# Designing a minibinder for a Bacteroidales YcfA family protein

This site on a YcfA family protein from Bacteroidales poses a mixed chemical problem. Its helical part sets phenylalanine and leucine beside serine, arginine and glutamine, and the neighboring strands are polar. A binder must cover the nonpolar surface while replacing the hydrogen bonds that nearby groups make with water.

Target sequence: MYNRSNITTFAVLKLNKRSMKVVKVSKIIHDLEKAGWRMDRMRGSHREYVHPTKKGTVTVNGKKSDDVCGFLLKSIERQSGMKF

Starting 94-residue minibinder: MSEEEKKRLEMLKKLKKLAKDLLENFEEVEKMEELKSEEMKEKAKRMVWETNKNEFINILKEGLSPEEFEKKKRIIENADVEEAKKIFEDILEQ

Folding the sequences together gives this model.
């Protein structure tokens, strides 16, 4: 049983009762790199990705073991043009 | 209208769409019973903002002159959640 006081911000946001899709940060990073995105900057667990032929950046927050879902996952999908 | 005006209008359209989405995300955070404290809600809202801040900056870069962009970028980079919320509201009123 989760202790909600120990849940990270990403894990808390995934408790959107309508969301069925949960993706590990590590999978997001792997898929971005496979698609040609490269990390441009990292500060702690905050990672920014760029692509040689695509405009804009993709922002991925969290440790590799963290889950991403809900509107944070939607933001990453919009920024990357990818589905995870 | 000039090419500059067209770029500014397209920028504003994109900013309005993003600002609306982010305000809605802030409202959802406020209603989440799983977030038991105001500190948890503020941290969640900060995560929402930090995840989308650079998308906001990238939209500005496409629609502003280099000088205007650098001034706006500095404001956005340093904005906390309450300042960001104000910026979104101002955008949506235009």
């Amino acid at each position: 049983m989760y202790n909600r006081s120990n849940i990270t911000t990403f894990a808390v946001l995934k408790l959107n009762k309508r969301s069925m899709k949960v993706v590990k940060v590590s999978k997001i990073i792997h898929d971005l790199e496979k698609a040609g995105w490269r990390m441009d900057r990292m500060r702690g667990s905050h990672r920014e990705y760029v692509h040689p032929t695509k405009k804009g950046t993709v922002t991925v927050n969290g440790k590799k073991s963290d889950d991403v879902c809900g509107f944070l996952l939607k933001s990453i999908e919009r920024q990357s043009g990818m589905k995870f | 209208m000039s090419e500059e005006e067209k770029k500014r209008l397209e920028m504003l359209k994109k900013l309005k769409k993003l600002a609306k989405d982010l305000l809605e995300n802030f409202e959802e955070v406020e209603k989440m019973e799983e977030l038991k404290s105001e500190e948890m809600k503020e941290k969640a809202k900060r995560m929402v903002w930090e995840t989308n801040k650079n998308e906001f900056i990238n939209i500005l870069k496409e629609g502003l002159s280099p000088e205007e962009f650098e001034k706006k970028k500095r404001i956005i980079e340093n904005a906390d959640v309450e300042e960001a919320k104000k910026i979104f509201e101002d955008i949506l009123e235009q």

All structures and outcomes here are computed, not measured. Each variant is built on and compared with the parent, the best design so far, and every change is in the binder.

## 1. N52->F

N52, on binder helix 2, hydrogen-bonds to target S75 and R78. With N52->F, the variant ranks far worse and has no reliable pose. Phenylalanine cannot make those bonds, and its bulk probably fits badly.

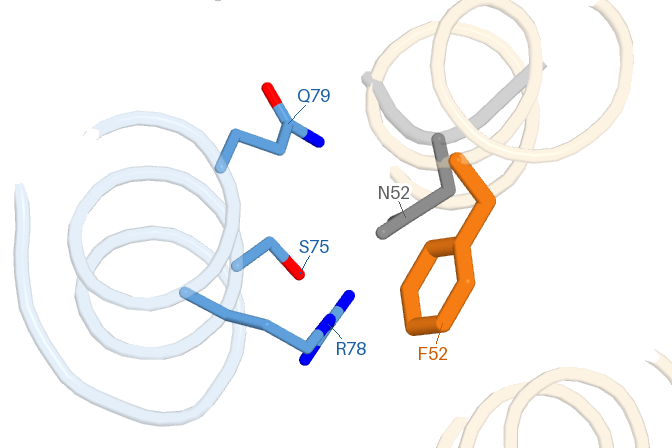
N52->F overlaid on the parent's pose near target S75, R78 and Q79, with the old side chain gray, the new one orange and target residues blue. Here and below, any dashes link polar atoms that lie close in one sampled model; the text follows the consensus of the predictions, so the two can differ.

## 2. N25->I and N52->Y

N25->I alters a helix 1 residue lying against target F71, while N52->Y replaces the partner of target S75 and R78. Predicted binding is greatly reduced, and the placement is uncertain. Another ring at position 52 is a plausible cause, though untested separately.

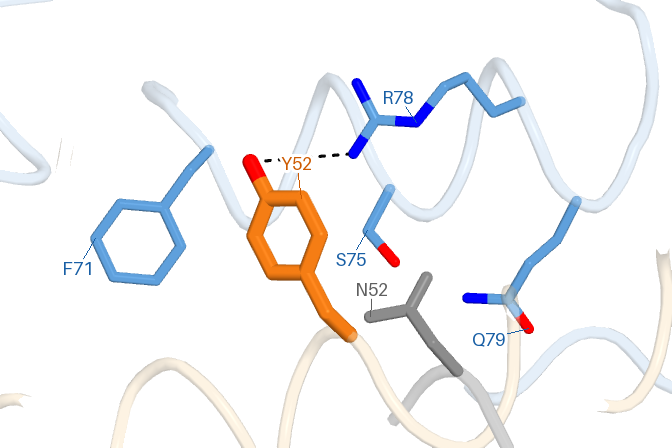
N52->Y with target F71, S75, R78 and Q79.

## 3. N25->M and E50->K

N25->M changes the same neighbor of target F71, and E50->K reverses a charge that grazes target H46, T59 and N61. This is a much poorer predicted binder. Without a dependable pose, the contacts cannot say which change is responsible.

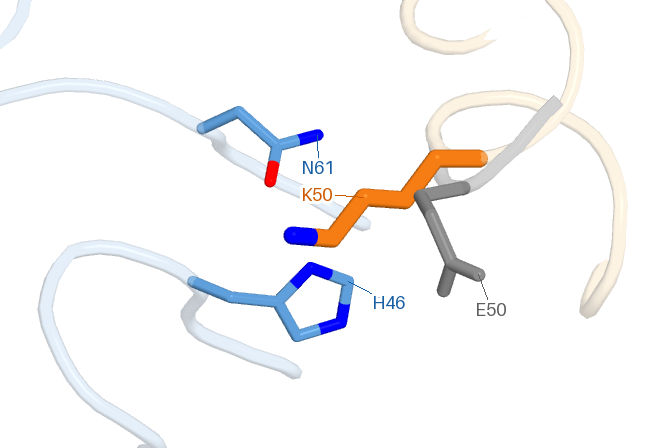
E50->K beside target H46 and N61.

## 4. T51->I

T51->I replaces a threonine that hydrogen-bonds to target N61, rests against L72 and bonds to Q79 through the backbone. The variant is far inferior by the score and cannot be placed reliably. The lost hydroxyl, the added bulk or both probably matter.

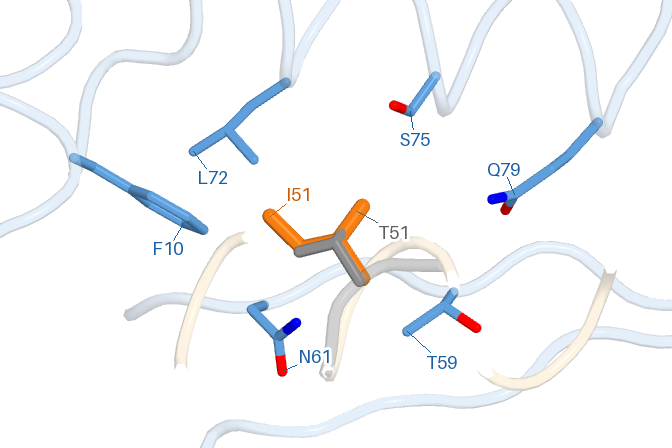
T51->I overlaid on the parent's pose, with target residues including N61, L72 and Q79.

## 5. N25->E and E50->P

N25->E puts a charge where asparagine meets target F71, and E50->P replaces the glutamate skirting target H46, T59 and N61. The pair ranks far worse, with no convincing pose. Proline may disrupt helix 2, and a carboxylate may suit the aromatic surface poorly.

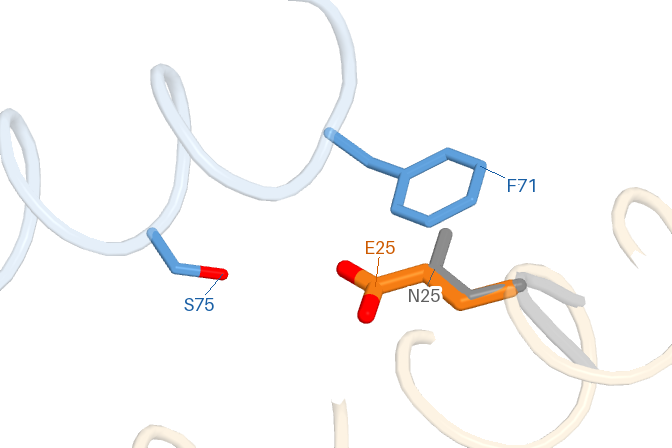
N25->E on the parent's pose, near target F71 and S75.

## 6. L18->G and E28->Y

L18->G removes a side chain that brushes target R78, while E28->Y changes one resting on target F71. Predicted binding falls sharply, leaving the pose unresolved. Glycine could destabilize helix 1, or tyrosine could crowd the interface.

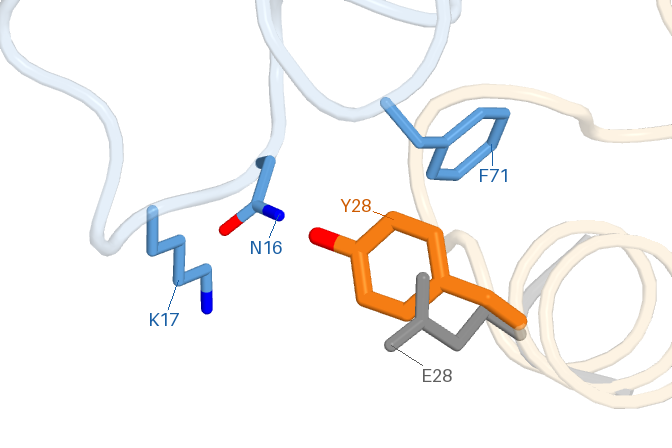
E28->Y on the parent's pose, near target N16, K17 and F71.

## 7. M32->F and K43->V

Binder M32 lies against target V12 and L13, and binder K43 just reaches target T9. Together, M32->F and K43->V give a far poorer predicted binder of uncertain placement. The rigid ring and valine's weak helix preference are both possible causes.

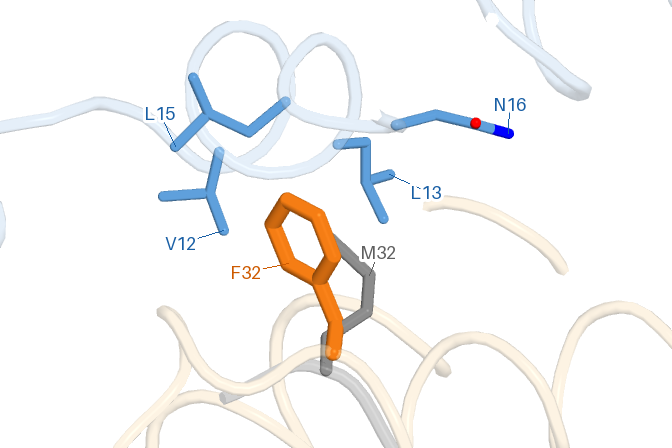
M32->F on the parent's pose, with target V12, L13, L15 and N16.

## 8. D21->S and D80->S

D21->S removes a charge in marginal contact with target R78, and D80->S alters a loop residue with no persistent partner. The variant ranks worse. The pose moves, and neither serine holds a target contact. Losing negative charge near the arginine may contribute.

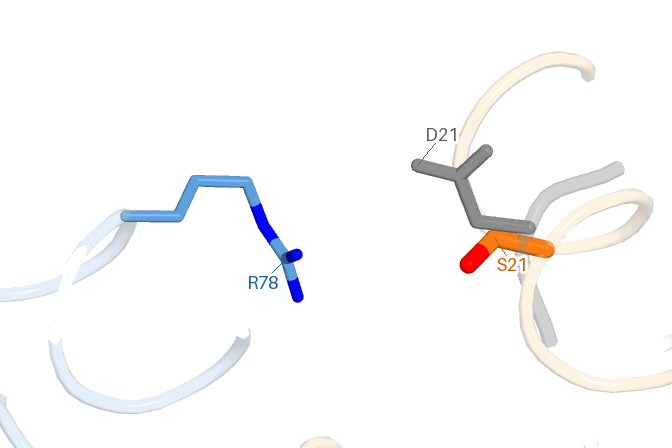
D21->S near target R78.

## 9. E28->I and E55->D

E28->I changes a contact with target F71. E55->D shortens a glutamate that lies along target R78 and Q79, salt-bridging the former and hydrogen-bonding the latter. By the score, the result is far inferior, and no trustworthy pose emerges. Aspartate may fall short of those partners, though the isoleucine could also be responsible.

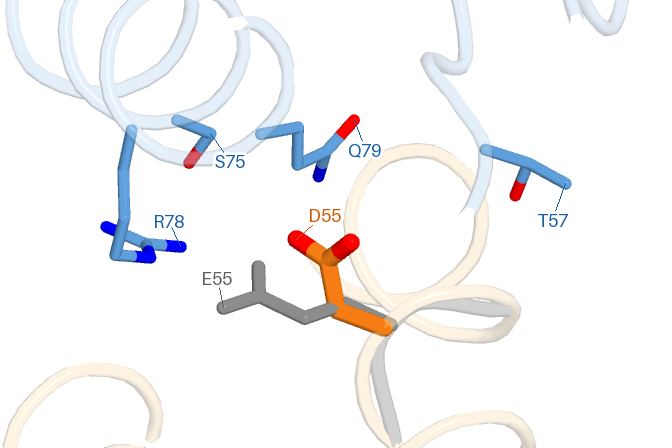
E55->D on the parent's pose, with target T57, S75, R78 and Q79.

## 10. E55->Q

E55->Q neutralizes the partner of target R78 and Q79 while keeping its length. Predicted binding is much reduced, with no reliable pose. Because the shape hardly changes, the salt bridge is probably the important loss.

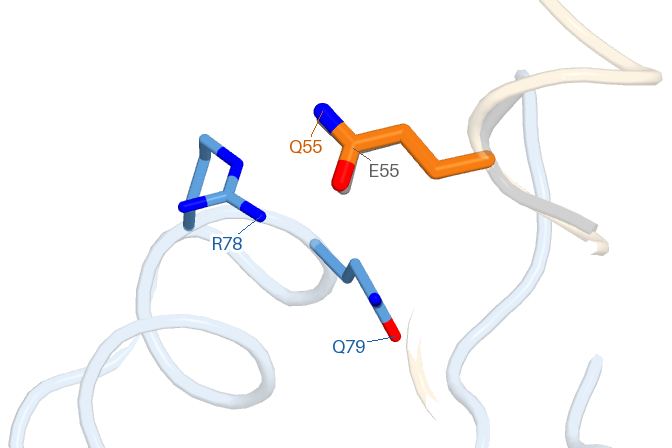
E55->Q on the parent's pose, beside target R78 and Q79.

## 11. L35->Y

L35->Y replaces a loop leucine that sits against target V12. The variant ranks better and becomes the parent. Y35 holds no steady target contact, but the pose shifts, bringing binder V29 and M32 against target F71. The benefit therefore seems indirect, through fuller coverage of that ring.

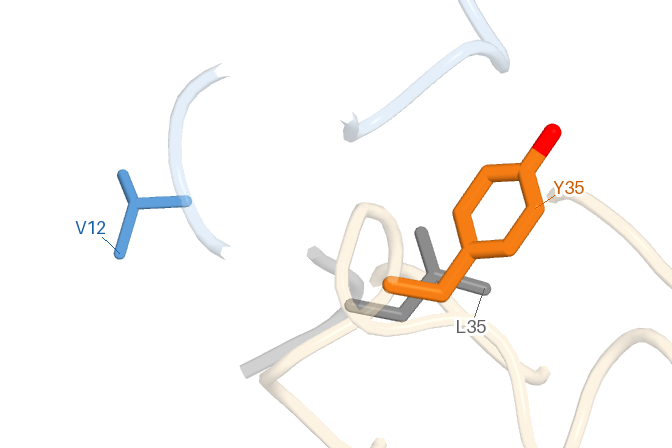
L35->Y with target V12.

## 12. E34->N and N54->D

E34->N alters a loop residue now grazing target K17, and N54->D replaces an amide that rests on and hydrogen-bonds to target E48. This is a far poorer predicted binder. In a shifted pose, N34 brushes target N16, while D54 forms a salt bridge with target R41 but stays close to E48. Repulsion between the carboxylates likely outweighs the new bridge.

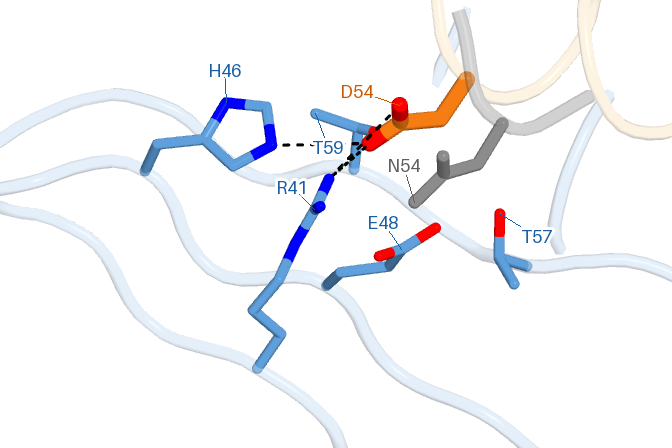
N54->D among target R41, H46, E48, T57 and T59.

## 13. M47->Y and N52->Y

M47->Y enlarges a residue nestled against target N61 and L72, and N52->Y again replaces the partner of target S75 and R78. The variant ranks far worse and lacks a dependable pose. This fits the earlier losses at position 52, so it says little about Y47.

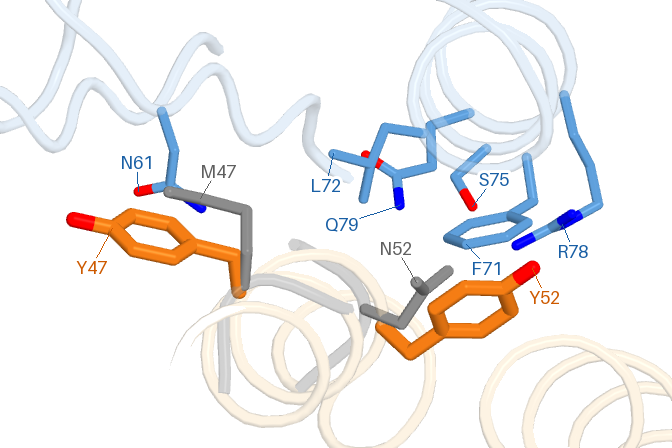
M47->Y and N52->Y on the parent's pose, with target residues including N61, L72, S75 and R78.

## 14. D21->E and E50->S

D21->E lengthens the acid that just reaches target R78, while E50->S shortens the residue skimming target H46, T59 and N61. Predicted binding is greatly improved, and both changes carry forward. E21 now forms a salt bridge with target R78, and S50 hydrogen-bonds to target H46 and N61. Longer reach and a compact hydroxyl plausibly both help, but their shares are unknown.

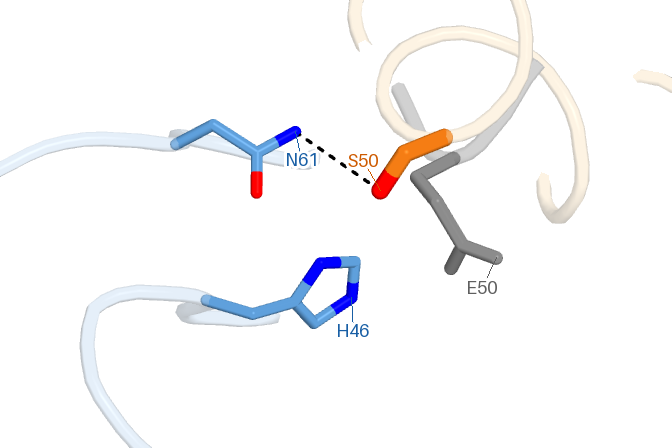
E50->S beside target H46 and N61.

## 15. A44->R and M47->L

A44->R changes a helix 2 residue with no lasting target contact, and M47->L changes the one against target N61 and L72. Superior by the score, this variant becomes the parent. L47 keeps the same partners and R44 gains none, so the contacts do not explain the gain.

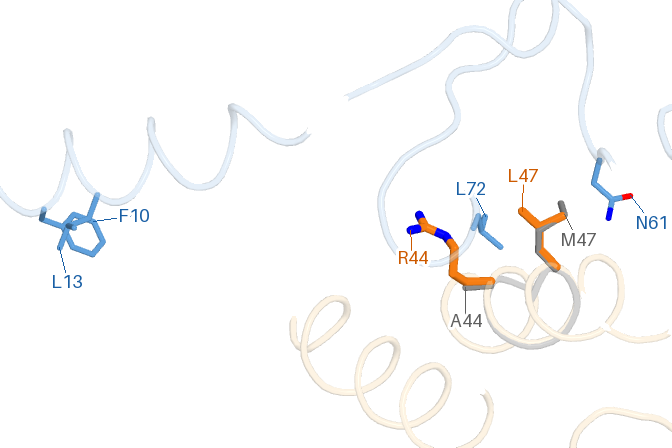
M47->L and A44->R with target F10, L13, N61 and L72.

## 16. L18->Q and N25->Y

L18->Q alters a glancing contact with target R78, and N25->Y enlarges a neighbor of target F71. The variant ranks far worse. Both residues keep their partners, but the pose shifts: binder E28 leaves target F71, binder N54 loses its packing against target E48, and binder N58 loses its hydrogen bond to target T57. The tyrosine may push the binder aside, or glutamine may disturb its fold.

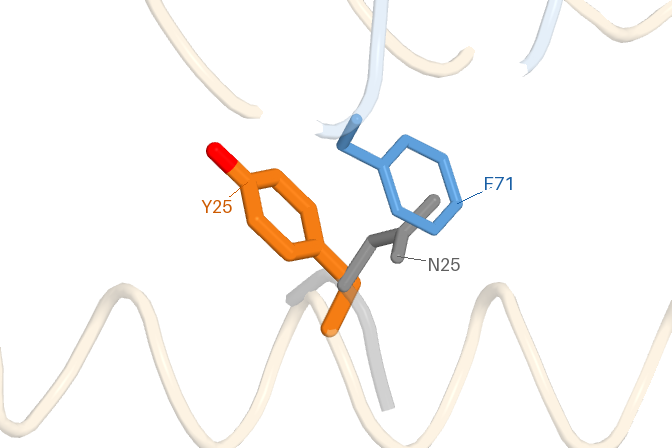
N25->Y beside target F71.

## 17. L47->F and N52->H

L47->F puts a ring where leucine meets target N61 and L72, and N52->H replaces the amide bonded to target S75 and R78. Predicted binding drops steeply, and the placement is uncertain. Histidine can form hydrogen bonds but may lack asparagine's geometry, and F47 may also crowd its neighbors.

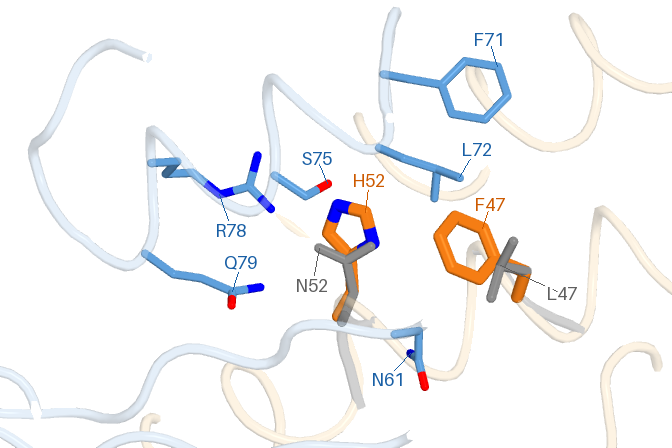
L47->F and N52->H on the parent's pose, with target residues including N61, L72, S75 and R78.

## The best design and what the target favors

Variant 15 is the best design overall and a far better predicted binder than the start, with a confidently modelled interface. It carries D21->E, L35->Y, A44->R, M47->L and E50->S.

Final sequence: MSEEEKKRLEMLKKLKKLAKELLENFEEVEKMEEYKSEEMKEKRKRLVWSTNKNEFINILKEGLSPEEFEKKKRIIENADVEEAKKIFEDILEQ

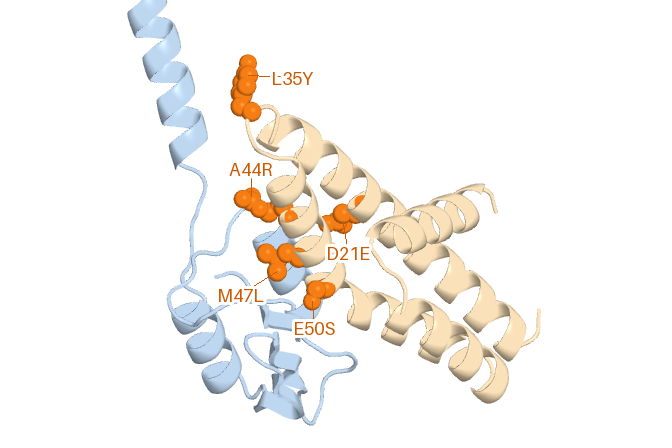
The final complex, with the target pale blue, the binder pale orange and side chains that differ from the start as orange spheres.

The predictions favor a closely fitted polar face on binder helix 2. Single changes give the clearest evidence for threonine at 51 against target N61 and L72, asparagine at 52 for target S75 and R78, and glutamate at 55 for target R78 and Q79. Paired changes support a small hydroxyl at 50 for target H46 and N61, a neutral amide at 54 beside target E48, and, on helix 1, an acid at 21 long enough to reach target R78. Binder N58 bonds to target T57 but is untested.

On the nonpolar side, the favored design covers target F71 with binder N25, E28, V29 and V48, and target L72 with an aliphatic residue at 47. Tyrosine at binder position 35 appears to help indirectly.

The predictions disfavor rings at binder position 52, isoleucine at 51 and loss of charge at 55. Less certainly, because these come only in pairs, they also argue against an acid at 54, lysine or proline at 50, aromatics at 47, and replacing binder L18, N25 or E28.